The target is a DUF1934 domain-containing protein from Prevotellaceae.

Target sequence: MIYPARFTSVLHIVSPDGDSDEICHEGRSMVALRDDGTWSLRYTDDDNGGQTALQGAPRWMSITRDGEVRSHLLFRTDQCLEAVYRTPHGDFDLSTHATAYSASVTPDGGRINLSYDLLIDGTLTSKNKLTIEWESLSAHS

Starting binder sequence: RRLYLEITAEDDPDDDTYELTQRSMREDDDGEVRELRTHTKTVPKDAFRGKRFQLRQDADGGFRPVEDD

Here is the predicted structure of the unmutated complex.
């Protein structure tokens, strides 16, 4: 099934020195939920036209960016996985080490929690915690 | 208060390469900017067409460039 949704994403970032930041974003998206437990959440950034797709299942997820920055990040708990960030100015090698992942996706809305370490060229850059919540815009009460 | 990654490149005329520097930065509420971490590597010129730019993490866990030219 496919439905429009309003979502909020919150990224909590902790540097290796202990400094932290929190980045929030709200928007509209299209959510798909399949019978096999796979799901997707897709949206376009209104400011730059970039496309973002989160996709997943009970034990893994991915984040794909297509626009000025192009990337595909895969997350499986306790696995260190590699990716390339492609920008107009050059490419960067990244890797991720997911330490926690959970997803609850229903016809009415959903919630994603993902914790991971982000490395650039093998060097720890930050410890991230991503929370995404959404509610269906198709449901009326 | 704000954490971000600044990337700069310098042309090396002798080696046909760029020297790419990645700096992790913090901007305090006062507007003071501090460098937290620096990492430098040499890249071929076709891998990076360098000028100073910044990448900032998005709330979806990715990075986006922030132009300041």
């Amino acid at each position: 099934m496919i439905y429009p949704a309003r979502f909020t994403s919150v990224l909590h970032i902790v540097s290796p020195d202990g400094d932290s930041d929190e980045i929030c974003h709200e928007g509209r998206s299209m959510v798909a939920l399949r019978d096999d437990g796979t799901w997707s959440l897709r949206y376009t950034d209104d400011d730059n036209g970039g496309q973002t797709a989160l996709q997943g299942a009970p034990r893994w997820m991915s984040i794909t960016r297509d626009g000025e920055v192009r990337s595909h990040l895969l997350f499986r708990t306790d696995q260190c996985l590699e990716a390339v960030y492609r920008t107009p100015h050059g490419d960067f090698d990244l890797s991720t080490h997911a330490t926690a992942y959970s997803a609850s996706v229903t016809p009415d809305g959903g919630r994603i929690n993902l914790s991971y370490d982000l490395l650039i060229d093998g060097t720890l850059t930050s410890k991230n915690k991503l929370t995404i919540e959404w509610e269906s815009l198709s449901a009326h009460s | 208060r704000r954490l971000y990654l600044e990337i700069t490149a310098e042309d090396d005329p002798d080696d046909d390469t760029y020297e790419l520097t990645q700096r992790s930065m913090r901007e305090d509420d006062d507007g003071e900017v501090r460098e937290l971490r620096t990492h430098t590597k040499t890249v071929p010129k076709d891998a990076f067409r360098g000028k100073r730019f910044q990448l900032r993490q998005d709330a979806d866990g990715g990075f986006r460039p922030v132009e300041d030219d």

Every structure and effect described here comes from a computed prediction of the interface, not from a measurement.

## Variant 1: R37A/H39W

R37A/H39W, in the binder's third strand, is predicted to stabilize the complex. The starting design has no reliable placement on the target, whereas here W39 rests against target T123, while A37 makes no lasting contact. The broad indole ring may offer useful packing surface, but the two mutations cannot be credited separately. Both enter the running best.

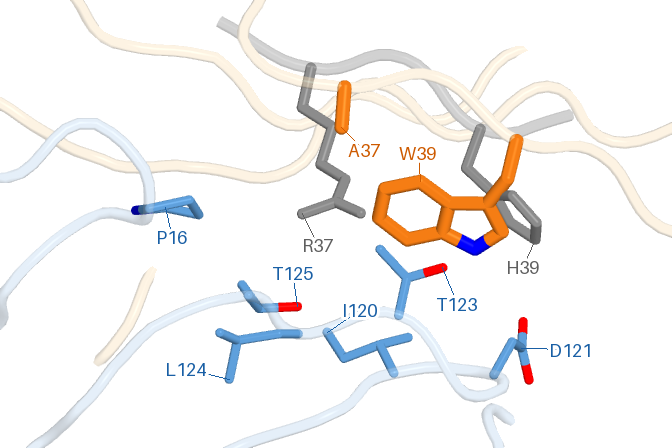
R37A/H39W near target I120, D121 and T123, with old side chains in gray, new ones in orange and target residues in blue. Dashes in these pictures mark polar contacts in a single prediction; the text follows the consensus of the predictions, so the two can differ.

## Variant 2: R26E

R26E, in the second strand, is predicted to destabilize the complex severely. Binder R26 forms salt bridges with target D17 and D19, and with glutamate there the binder can no longer be placed with confidence. Putting an acid beside these aspartates probably turns attraction into repulsion. R26 stays.

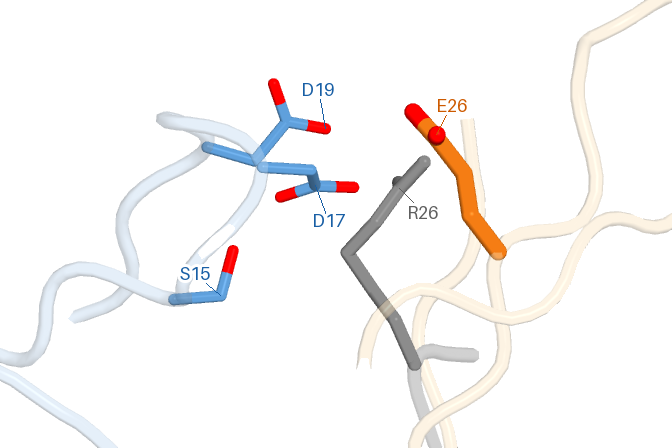
R26E laid onto the earlier design's pose, beside target S15, D17 and D19.

## Variant 3: L36T/F48D

Together, L36T and F48D are predicted to destabilize the complex greatly. Binder L36, in the third strand, lies against target D17, and the loop residue F48 against target H89, G90 and F92. The variant has no dependable binding mode. Trading an aromatic ring for a charge looks costly, though L36T may also contribute. Neither is kept.

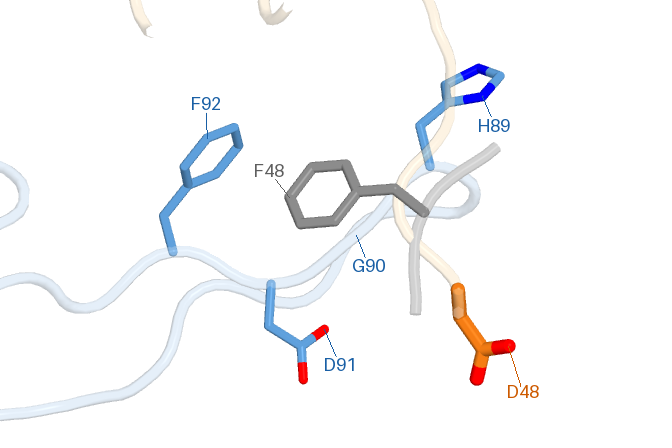
F48D with target H89, G90, D91 and F92.

## Variant 4: D60L

The loop mutation D60L is predicted to stabilize the complex and is carried forward. The aspartate hydrogen-bonds to target T52 and pairs with target R65. Leucine instead packs against target R65 and L130, and its backbone bonds to target Y116. Nonpolar packing seems worth more here than the salt bridge, even though binder L3 and Q57 lose contacts.

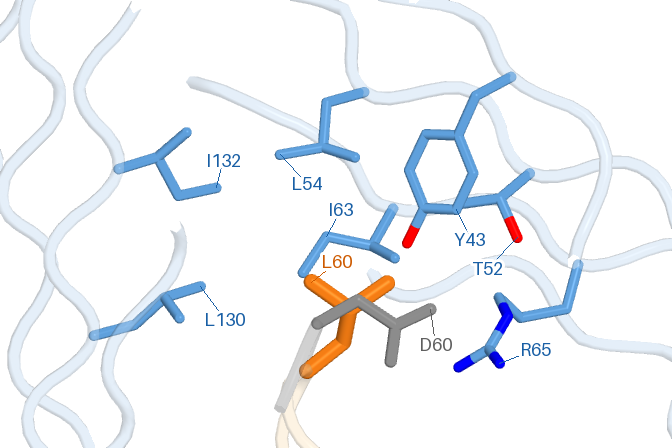
D60L among target Y43, T52, R65 and L130.

## Variant 5: K41S

A large destabilization is predicted for K41S, in the third strand. Binder K41 lies along target D121 and forms a salt bridge with it. Serine has neither the reach nor the charge to do this, which may be why no convincing pose remains. The running best keeps its lysine.

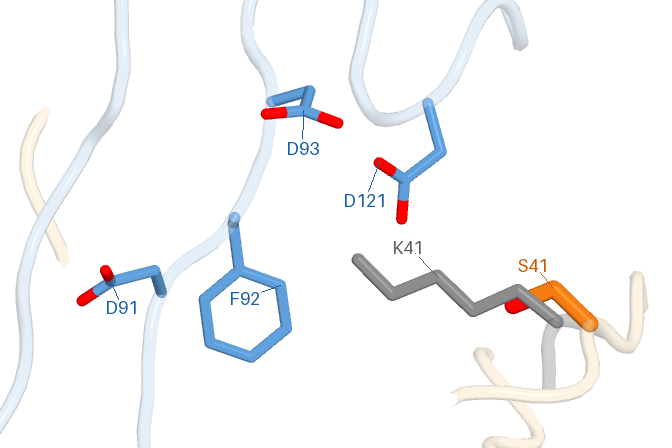
K41S superimposed on the earlier design's pose, near target D91, D93 and D121.

## Variant 6: L60G

L60G is predicted to destabilize the complex, so L60 stays. Leucine's packing with target R65 and L130 gives way to glancing contact with target Y43, I63 and R65. Binder Q57 and A59 gain hydrogen bonds, but R26 loses its bridge to target D17. Leucine has now outdone both aspartate and glycine, suggesting that its nonpolar bulk matters beyond simply removing a charge.

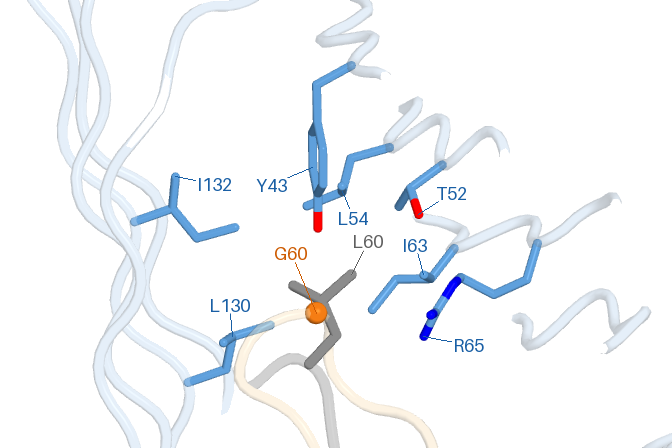
L60G with target Y43, I63, R65 and L130.

## Variant 7: K41L

K41L is predicted to destabilize the complex sharply and is dropped. The salt bridge to target D121 is no longer possible, and the binder's placement again becomes uncertain. Since neither a small polar residue nor a larger hydrophobic one can stand in, lysine's positive charge is probably what counts.

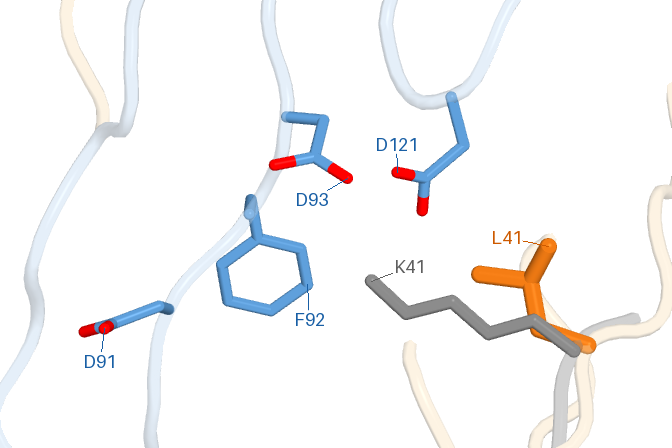
K41L overlaid on the earlier design's pose, near target D91, F92 and D121.

## Variant 8: R49E

For the loop mutation R49E, the prediction is a strongly destabilized complex. Both residues bond to target H89 through the backbone, so the local contacts do not explain it. Farther away, binder R26 loses target D17 and L60 loses target Y116 and L130, while L3 and A59 find new partners. Charge reversal may act at a distance on this acidic target. R49 is retained.

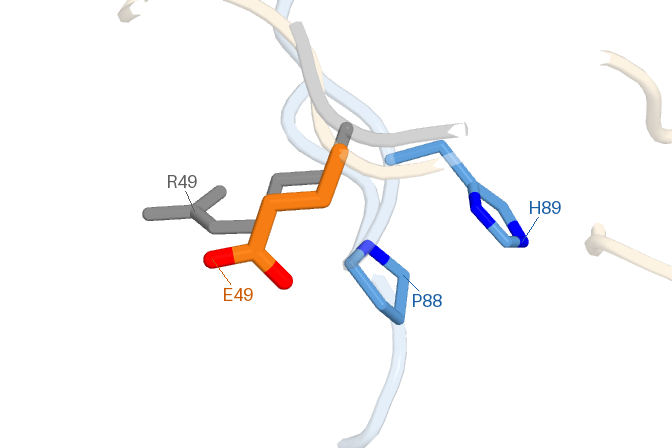
R49E beside target P88 and H89.

## Variant 9: F63L

F63L, in the fifth strand, is predicted to stabilize the complex and joins the running best. The backbone bond to target Y85 and the packing with target I120 persist, while the side chain exchanges target L118 and T125 for Y85 and L94. The smaller residue may let the binder settle differently: its L3, Q57 and A59 gain contacts with target S15, N128 and S9, respectively, as L60 leaves its earlier partners.

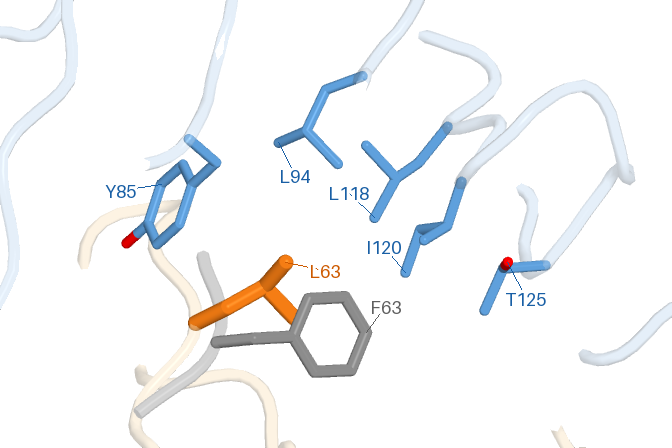
F63L among target Y85, L94, L118, I120 and T125.

## Variant 10: L3D

In the first strand, L3D is predicted to destabilize the complex heavily. Binder L3 sits against target I13 and S15, and the aspartate variant has no trustworthy pose. It likely gives up hydrophobic packing while bringing negative charge near target D19 and D21. L3 remains.

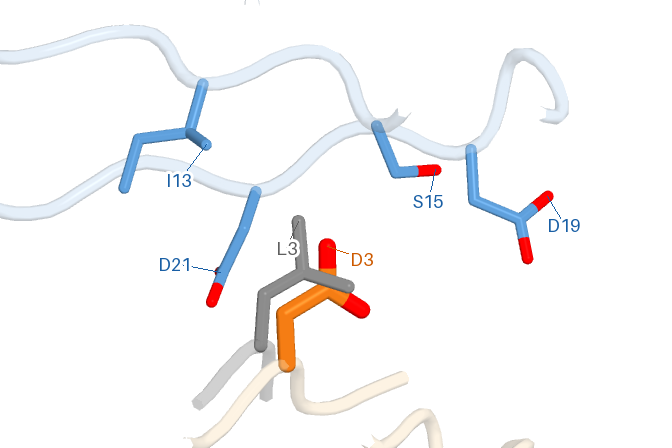
L3D laid onto the earlier design's pose, with target I13, S15, D19 and D21.

## Variant 11: R2E/A59G

The pair R2E/A59G is predicted to stabilize the complex, and both mutations are kept. Binder position 2 only grazes target D21, whichever charge it carries. In the binder loop, G59 preserves the backbone bond to target S9 but sheds alanine's packing with target I23, C24 and H25, and neighboring L60 takes up H25. Glycine may let the loop relax, but this variant cannot show which mutation helps.

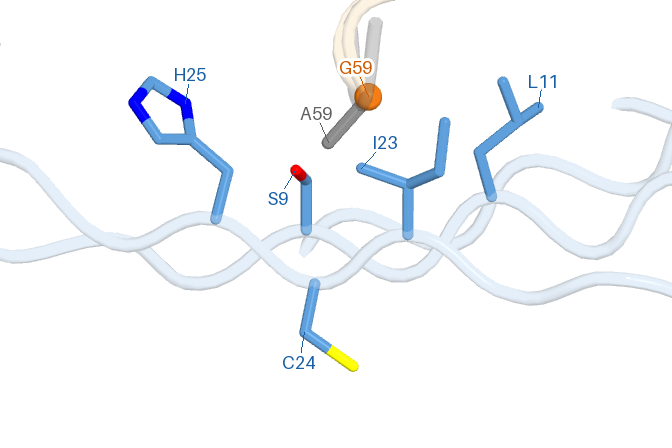
A59G near target S9, I23, C24 and H25.

## Variant 12: R1K/G50L

Combining R1K with G50L is predicted to destabilize the complex. Binder R1 forms a salt bridge with target D19, whereas K1 merely brushes target S20 and D21. L50 packs against target H89, which glycine hardly reaches, but binder K41 loses its hydrogen bond to the backbone of target D91. Either mutation could be responsible, and the running best is unchanged.

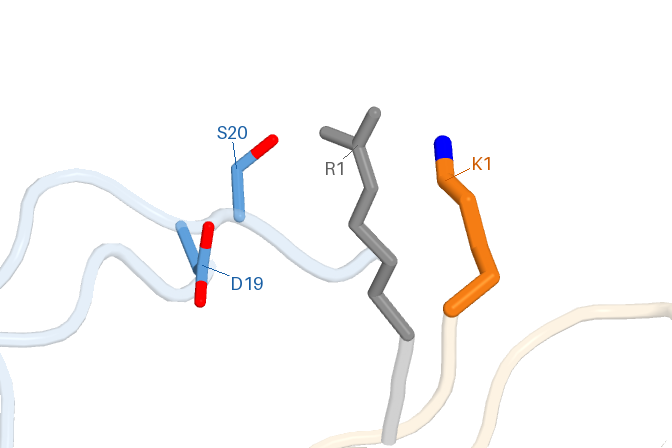
R1K beside target D19 and S20.

## Variant 13: R56Y

Stabilization is predicted for R56Y, in the fourth strand, and it is carried forward. Neither side chain touches the target consistently, so direct contacts offer no explanation. Elsewhere, binder R26 swaps its salt bridge with target D19 for hydrogen bonds to target S15 and the D19 backbone. The effect may be indirect, perhaps through tyrosine's preference for β-strands.

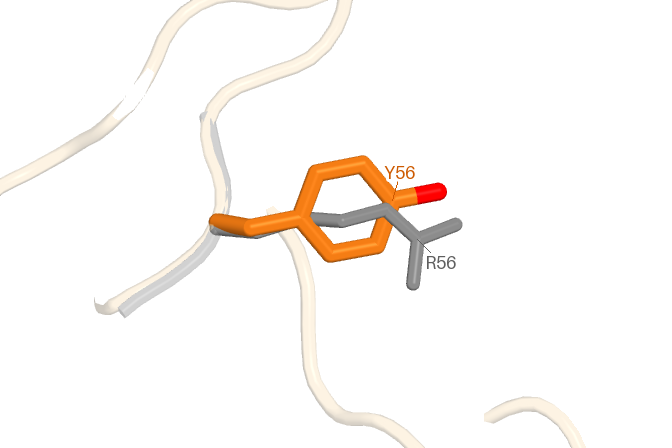
R56Y, with no target residue close enough to be drawn.

## Variant 14: R49K

R49K is predicted to leave the stability of the complex about the same, and the running best retains R49. The backbone bonding to target H89 is preserved. Lysine is tolerated where glutamate is very costly, which points to charge, more than arginine's particular shape, as the useful feature.

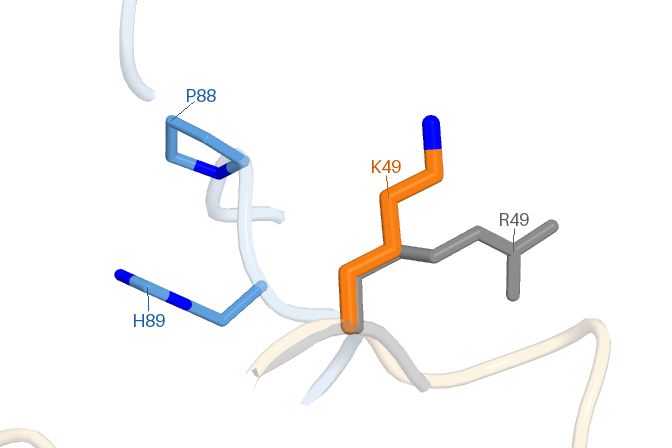
R49K next to target P88 and H89.

## Variant 15: G50L

On its own, G50L is predicted to destabilize the complex substantially. Leucine turns a faint touch with target H89 into packing, and binder R49 gains a bond to the backbone of target P88. However, R49 loses a backbone hydrogen bond to H89, and binder K41 again loses its bond to target D91. Glycine, which stays, probably allows a loop shape that leucine distorts.

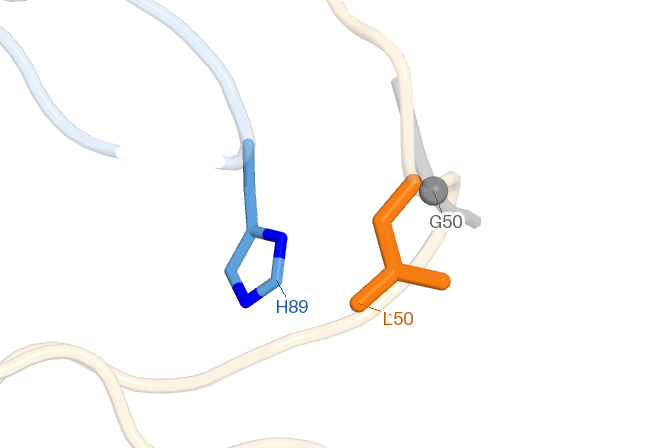
G50L beside target H89.

## Variant 16: E2R

The reversion E2R is predicted to destabilize the complex, so E2 is kept. Either residue only skims target D21, leaving the result unexplained locally. Elsewhere, binder Q22 loses its packing with target D121, and R26 trades its hydrogen bonds for salt bridges with target D17 and D19. Because G59 is held constant, this comparison suggests that E2 helps in its own right.

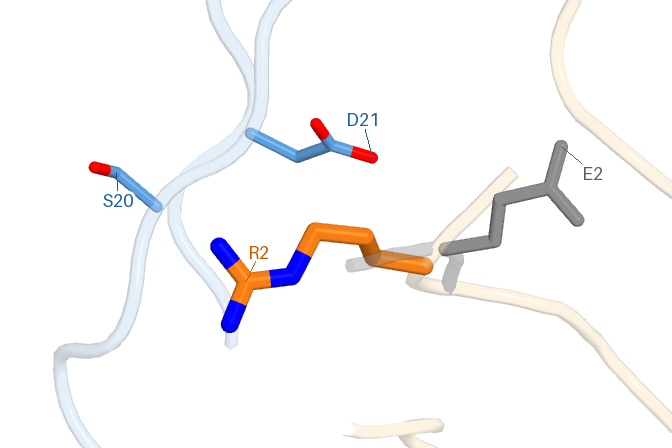
E2R near target S20 and D21.

## What the target wants

The overall best is variant 13, which carries R2E/R37A/H39W/R56Y/A59G/D60L/F63L. Its interface is confidently modelled, and its complex is predicted to be far more stable than that of the starting design.

Final binder sequence: RELYLEITAEDDPDDDTYELTQRSMREDDDGEVRELATWTKTVPKDAFRGKRFQLYQDGLGGLRPVEDD

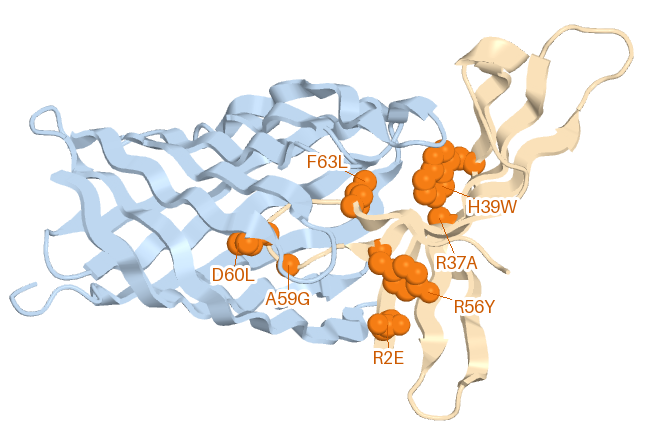
The whole final complex, with the target in pale blue, the binder in pale orange and side chains that differ from the start as orange spheres.

The predictions favor hydrophobic packing along the target's strands. Binder I7, F48, F53 and L55 gather around target F92, binder L5 and L63 meet target I120, and binder W39 rests on target T123. Leucine is preferred to phenylalanine at binder position 63, to aspartate at 3, and to aspartate or glycine at 60, which ends up against target F7 and Y43.

They also favor long, positive side chains at particular binder sites: R26 near target D17 and D19, K41 opposite target D121, and arginine or lysine at 49, whose backbone bonds to target H89. Positive charge is not favored everywhere, since glutamate at 2 and tyrosine at 56 both do better than arginine while making little or no contact. The changes to avoid in the binder are acids at 3, 26, 49 and probably 48, loss of the charge at 41, and a bulky residue such as leucine in place of G50.